Designing a minibinder for phage tail protein E

The target is phage tail protein E from Pseudoroseomonas cervicalis.

Target sequence: MTEHMDDTLTITLPQPVAANGAEYSELTLREPTIGDMIEMMKAKTDLEQTQKLISLCSGLPIPAVSKLPIRVVTQAADFFARFIPPSPPTGAK

Starting binder: SPEFSEEERIYIQAQAWVYLMKRRRALFELREEGASREELIEALRGWLEEFRRRREEAEREGDRYALEVAERVIEGIERMIEEVRQ

Predicted complex (target, then binder):
């Protein structure tokens, strides 16, 4: 019994999304790692970055993520934003 | 421009991304409420003006971190304006 806050989020999709012969009815997101953040930053736009981060943290392939409703995408982004501090740590920056 | 460490670059990009995604959610909500293209662009221009002011403040205060964040957000909002115009 050591959890102080949820570091995962499960979103039930309003309609299943399908890609690569699989169908997905849920989106389960884990907390992003620094490695995930580095990979997402290789994408050029904020929307592409969000799609990449969702894929990395959920295991859904990009073609499935590209079919998610915008409301789900922004809900995911709100979850990820919880782990990004509003300013850098003192002394490191 | 002063050089940022890899960790600093990650934080800068992540903070700019948070601002941009919050504005995309706001834009989506306005669209759902029936905002016209012109009303969406007006909202975006208001946010653009807000971050231009933040950039000026960061320059005045010598806050290189906040300056870089604001510049990336400004670029993102300009991209959103172009997207809405098309």
């Amino acid at each position: 019994m050591t959890e102080h806050m949820d570091d995962t989020l499960t979103i039930t999709l309003p309609q299943p999304v399908a890609a690569n012969g699989a169908e997905y009815s849920e989106l389960t997101l884990r907390e992003p790692t620094i490695g995930d953040m580095i990979e997402m930053m290789k994408a050029k736009t904020d929307l592409e970055q969000t799609q990449k981060l969702i894929s990395l943290c959920s295991g859904l392939p990009i073609p499935a993520v590209s079919k998610l409703p915008i409301r789900v995408v922004t809900q995911a982004a709100d979850f990820f934003a919880r782990f990004i501090p509003p300013s850098p740590p003192t002394g490191a920056k | 421009s002063p050089e940022f460490s890899e960790e600093e670059r990650i934080y800068i990009q992540a903070q700019a991304w948070v601002y941009l995604m919050k504005r995309r959610r706001a834009l989506f909500e306005l669209r759902e409420e029936g905002a016209s293209r012109e009303e969406l662009i007006e909202a975006l221009r208001g946010w653009l003006e807000e971050f231009r002011r933040r950039r000026e403040e960061a320059e005045r205060e010598g806050d290189r971190y906040a300056l870089e964040v604001a510049e990336r957000v400004i670029e993102g909002i300009e991209r959103m304006i172009e997207e809405v115009r098309q």

Every structure and every effect on binding described here comes from computation, not experiment.

The first variant puts leucine in place of Glu8 and tyrosine in place of Trp17, both in the binder's first helix. Glu8 grazes the target's Ala92 and Lys93, while Trp17 lies against Met40, Asp46, Ala77, Phe80 and Ile84 and hydrogen-bonds to Thr50. The call on predicted binding: far worse, so the starting design remains the parent, the best so far. Leu8 meets the target's Pro88 and Ala92. Tyr17 keeps the hydrogen bond and adds Gln49, but loses Ala77, Phe80 and Ile84. The smaller ring probably underfills this hydrophobic site, though the two swaps are not separated.

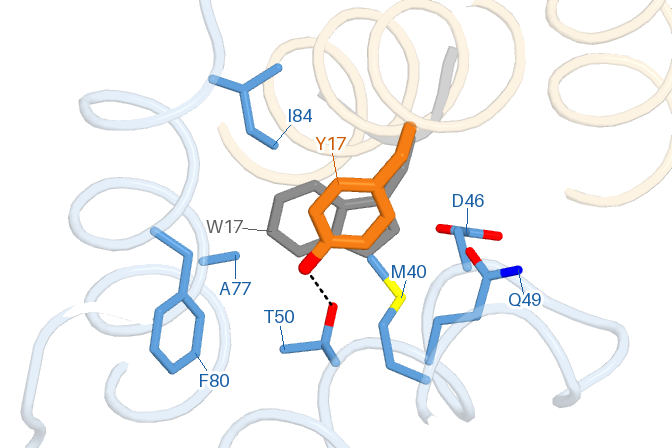
Tyrosine (orange) in place of Trp17 (gray), with target residues in blue, including Met40, Thr50, Phe80 and Ile84. These views use one predicted model apiece and draw its polar contacts as dashes; some don't hold up in repeat predictions, and the text doesn't count them.

Next come glutamate in place of Ala14, which touches the target's Ile84, and aspartate in place of Arg24, which touches Leu47 and forms a salt bridge with Asp46. This variant's predicted affinity is far lower than the parent's, and it is dropped. No reliable bound arrangement emerges. Either swap could be responsible: one brings charge to a greasy surface, and the other would set two acids face to face.

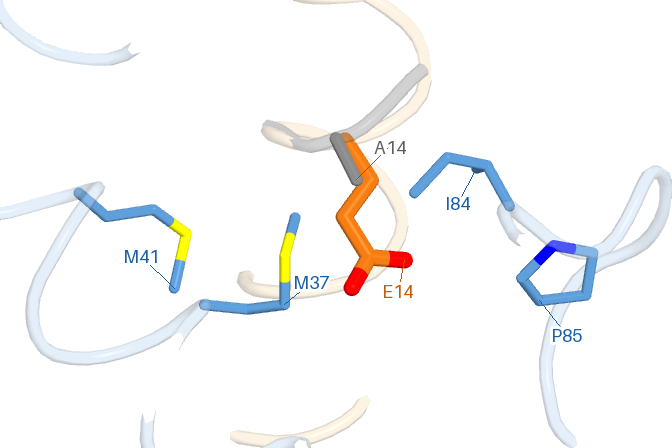
Glutamate in place of Ala14, with the target's Met37, Met41, Ile84 and Pro85.

Serine in place of Leu20 is paired with histidine in place of Arg79, in the third helix. Leu20 rests on the target's Asp46, while Arg79 touches Thr45 and forms a salt bridge with Asp46. Think of the pair as a predicted upgrade to binding; it becomes the parent. Ser20 hydrogen-bonds to Asp46, His79 makes no steady contact, and the binder's Trp17 gains the target's Leu53. A hydroxyl plausibly suits the carboxylate better than a hydrocarbon does, but neither swap can be credited alone.

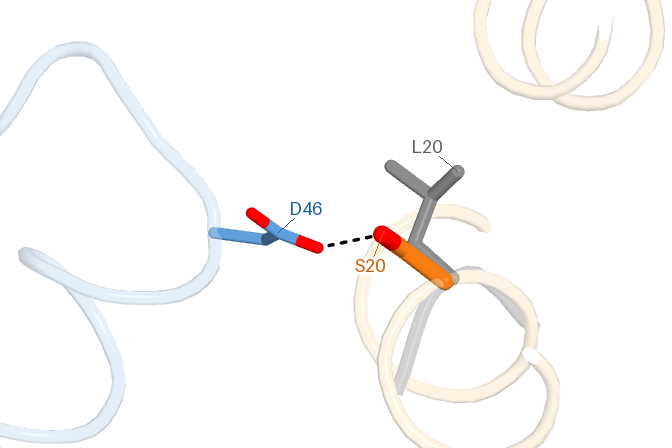
Serine in place of Leu20, with the target's Asp46.

Lysine in place of Gln15 alters a first-helix residue that touches the target's Pro86 and hydrogen-bonds to the backbone of Pro85. The predicted verdict is no real difference, and the parent stays. Lys15 only brushes that loop, so the hydrogen bond appears dispensable.

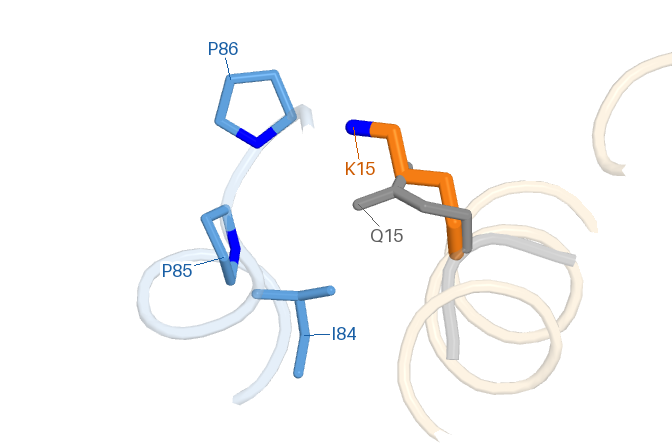
Lysine in place of Gln15, with the target's Ile84, Pro85 and Pro86.

The next swap is tryptophan in place of Tyr11, which in the parent rests on the target's Pro85. Modelled affinity comes out higher, and the swap is carried forward. Trp11 lies along the loop from Pro85 to Pro89 and hydrogen-bonds to the backbone at Pro85 and Ser87. Proline rings stack well on aromatic faces, so the broader indole likely outweighs the few contacts that other binder residues lose.

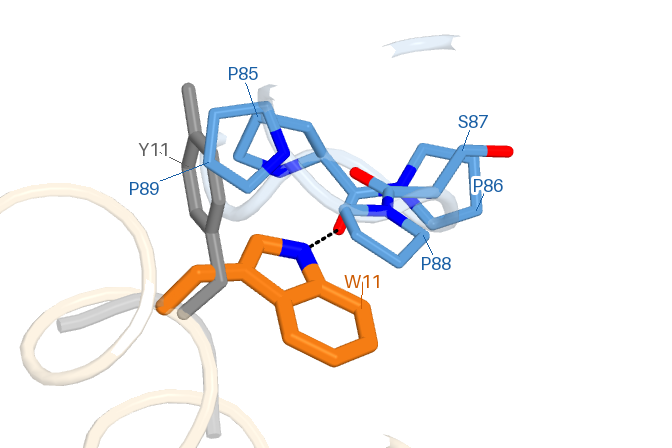
Tryptophan in place of Tyr11, with the target's loop from Pro85 to Pro89.

Aspartate in place of Glu7, which touches the target's Pro89, comes with lysine in place of Arg45, a second-helix residue with no steady target contact. Regard these as neutral for predicted binding; neither is kept. Asp7 still touches Pro89 and Lys45 stays uninvolved, so little changes in contacts or charge.

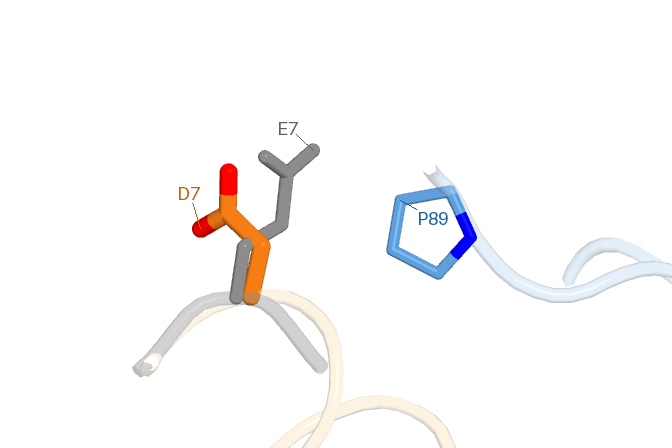
Aspartate in place of Glu7, with the target's Pro89.

Lysine in place of Arg25 changes a first-helix residue that touches the target's Thr74 and forms a salt bridge with Asp78. The computed call is no appreciable difference, and the parent stands. Lys25 preserves both interactions, as another long, positive side chain might.

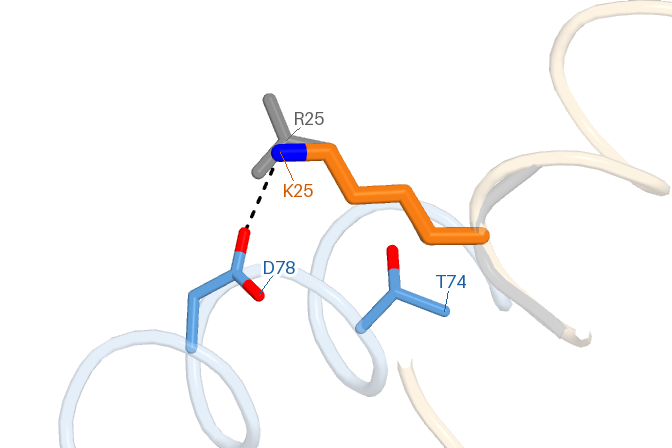
Lysine in place of Arg25, with the target's Thr74 and Asp78.

One turn back, arginine goes in place of Met21, which contacts the target's Asp46, Leu47, Thr50 and Ala77. Predicted affinity falls far below the parent's, and the variant is set aside. Arg21 retains only Ala77, while the binder's Ser20 loses its hydrogen bond to Asp46. A bulky charged group is probably costly in this largely nonpolar spot.

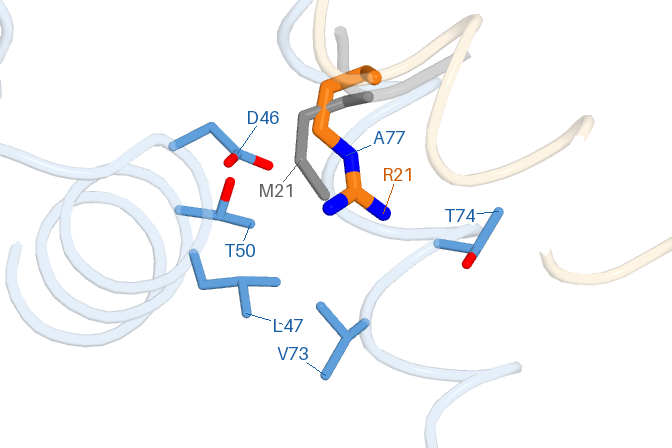
Arginine in place of Met21, with the target's Asp46, Leu47, Thr50 and Ala77.

Alanine in place of Val18 shortens a side chain that rests on the target's Ala81. Count this as a neutral swap in the prediction; the parent is unchanged. Ala18 hardly reaches the target, but the binder's Trp17 gains Ala81 and Ile84, and Gln15 gains Ile84, perhaps compensating.

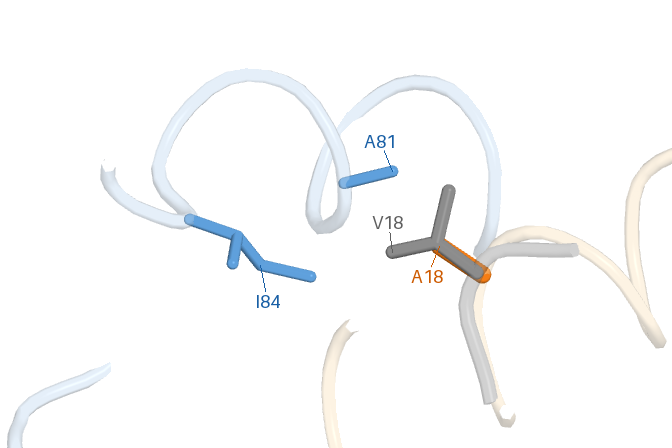
Alanine in place of Val18, with the target's Ala81 and Ile84.

The following variant combines lysine in place of Gln15 with alanine in place of Val18, residues that respectively hydrogen-bond to the target's Pro85 and touch its Ala81. The call on expected binding: about the same, so neither is adopted. Lys15 lies against Ile84, and the binder's Trp17 again picks up Ala81 and Ile84. Both positions seem to tolerate these swaps even together.

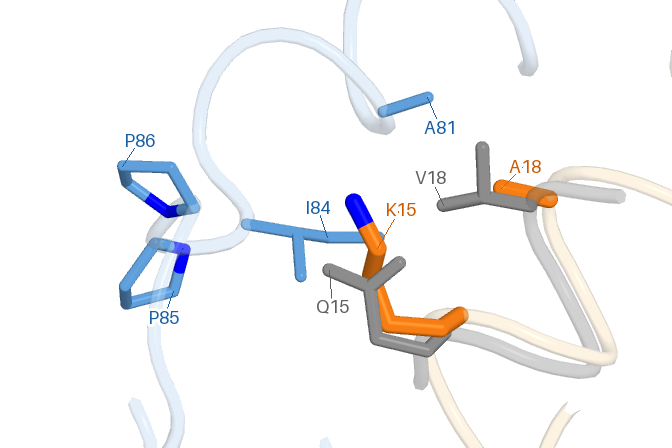
Lysine in place of Gln15 and alanine in place of Val18, with the target's Ala81, Ile84, Pro85 and Pro86.

Phenylalanine in place of Val18 enlarges the side chain facing the target's Ala81. Its modelled affinity is lower than the parent's, and valine stays. Phe18 still touches only Ala81, while the binder's Trp11 loses Pro86 and Trp17 trades Leu53 for Ile84. Since alanine is tolerated here, the likely problem is bulk that unsettles the two tryptophans.

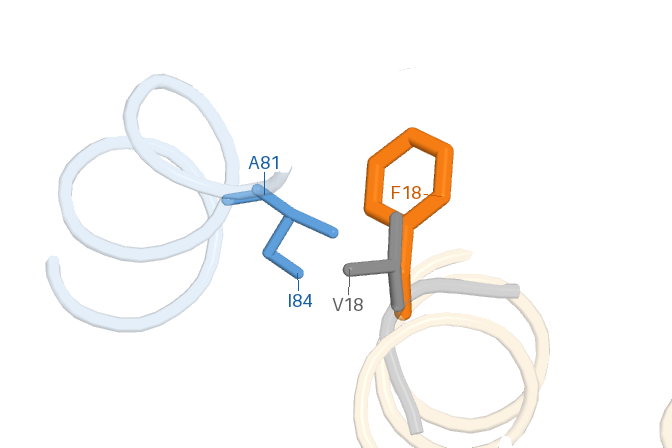
Phenylalanine in place of Val18, with the target's Ala81 and Ile84.

Phenylalanine in place of Arg25 replaces the residue that contacts the target's Thr74 and pairs with Asp78. Think of it as neutral for predicted binding, with the parent retained. Phe25 spreads over Val73, Thr74 and Ala77, while the binder's Ser20 loses its hydrogen bond and Met21 loses Ala77. Nonpolar contact can apparently stand in for the salt bridge.

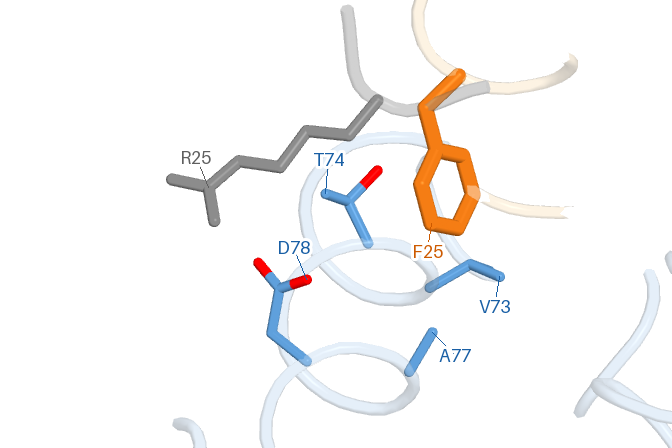
Phenylalanine in place of Arg25, with the target's Val73, Thr74, Ala77 and Asp78.

Valine in place of Ala14 accompanies serine in place of Glu32, toward the end of the first helix. Ala14 touches the target's Ile84, and Glu32 forms a salt bridge with Arg71. The predicted result: worse, and both are discarded. Val14 adds Met37 and Met41, whereas Ser32 has no steady partner. Crowding at position 14, the missing salt bridge, or both could explain the decline.

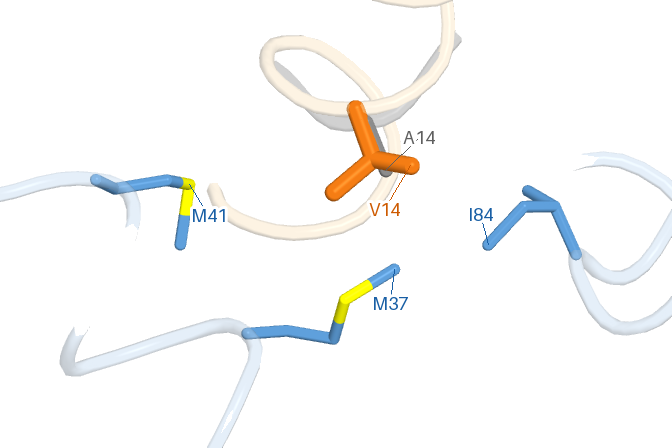
Valine in place of Ala14, with the target's Met37, Met41 and Ile84.

Leucine in place of Met21 is tried with proline in place of Arg23, also in the first helix. Met21 touches the target's Asp46, Leu47, Thr50 and Ala77; Arg23 has no steady contact. This variant's computed affinity is higher, and it becomes the parent. Leu21 touches only Ala77, and Pro23 makes no steady contact. The binder's Trp17 gains Ala81 but loses packing with Asp46, Thr50 and Leu53, and its Glu83 comes close to the like-charged Asp46. These contacts do not explain the gain, and proline usually strains a helix. Leucine does keep position 21 nonpolar, unlike arginine, but its contribution is not isolated.

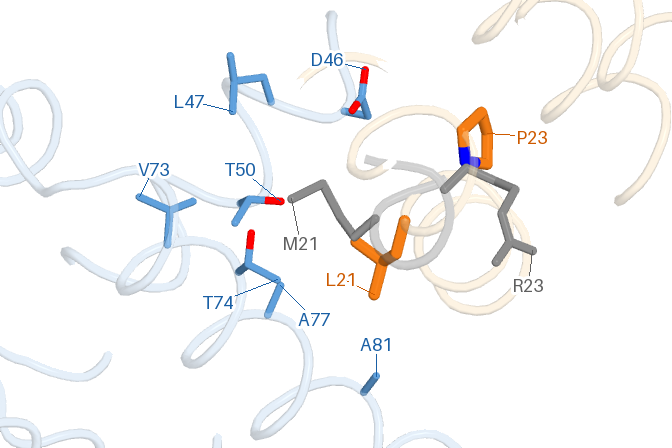
Leucine in place of Met21 and proline in place of Arg23, with target residues including Leu47, Thr50, Ala77 and Ala81.

Methionine in place of Ile10 comes with histidine in place of Arg24, both in the first helix. Ile10 lies on the target's Ile38 and Met41, and Arg24 forms a salt bridge with Asp46. Consider this a large predicted downgrade to binding; the parent holds. Met10 exchanges Ile38 for Ile34, and His24 touches Asp46 without the salt bridge. Both variants that remove Arg24 fare very poorly, which suggests its charge matters, although each carries a second swap.

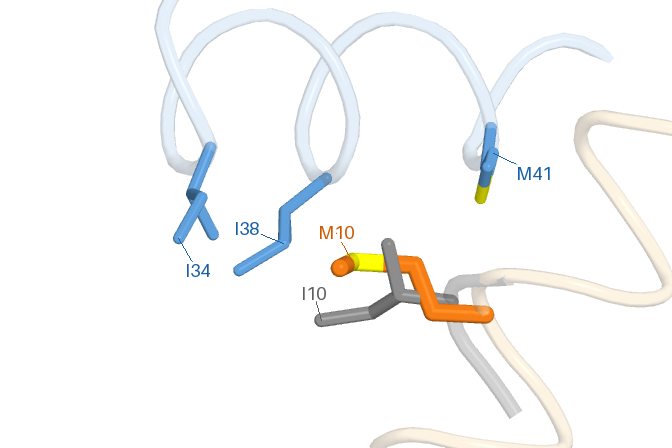
Methionine in place of Ile10, with the target's Ile34, Ile38 and Met41.

Histidine in place of Tyr65 changes a third-helix residue resting on the target's Pro88. The call on modelled binding: essentially no difference, so tyrosine stays. His65 keeps the contact, suggesting that either flat ring serves.

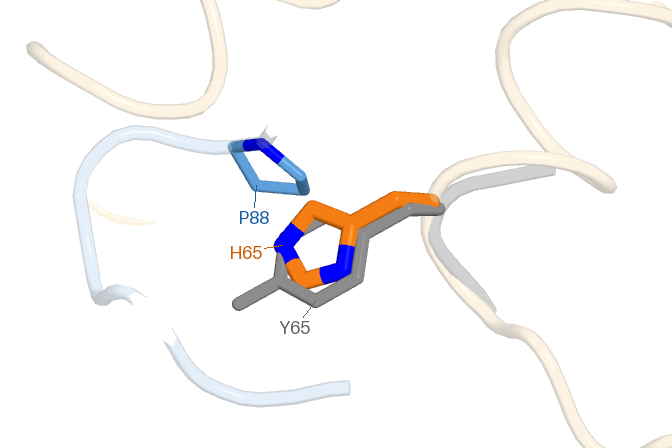
Histidine in place of Tyr65, with the target's Pro88.

The best design overall carries Trp11, Ser20, Leu21, Pro23 and His79. It is predicted to bind far better than the starting design, with a confidently modelled interface.

Final binder: SPEFSEEERIWIQAQAWVYSLKPRRALFELREEGASREELIEALRGWLEEFRRRREEAEREGDRYALEVAERVIEGIEHMIEEVRQ

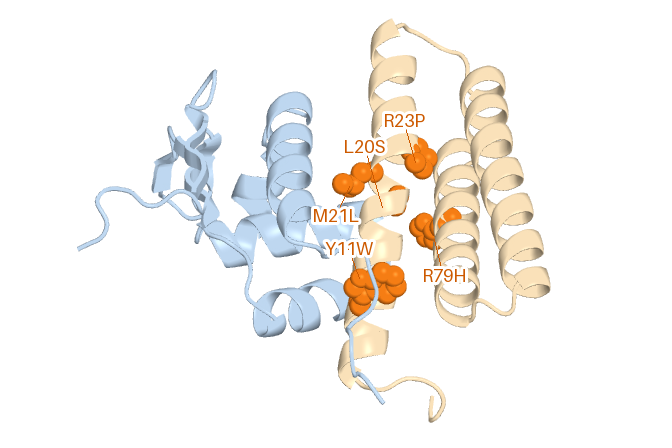
The final complex, with the target pale blue, the binder pale orange and the side chains that differ from the start as orange spheres.

The predictions favor an interface carried by the binder's first helix. Position 11 wants a broad aromatic ring, tryptophan over tyrosine, along the target's Pro85 to Pro89 loop. Tryptophan at 17 appears suited to the site formed by Met40, Thr50, Ala77, Phe80 and Ala81. Around these, the favored designs have isoleucine at 10 against Ile38 and Met41, small side chains at 14 and 18 near Ile84 and Ala81, and a nonpolar residue at 21 against Ala77. The target's Asp46 seems best met by arginine at 24 and serine at 20, though neither is tested alone.

Binder positions 7, 15, 25 and 65 accept the alternatives tried. The predictions argue most directly against a bulky ring at 18 and arginine at 21. On the weaker evidence of paired swaps, they also discourage shrinking Trp17, enlarging or charging Ala14, and giving up the salt bridges made by Arg24 and Glu32.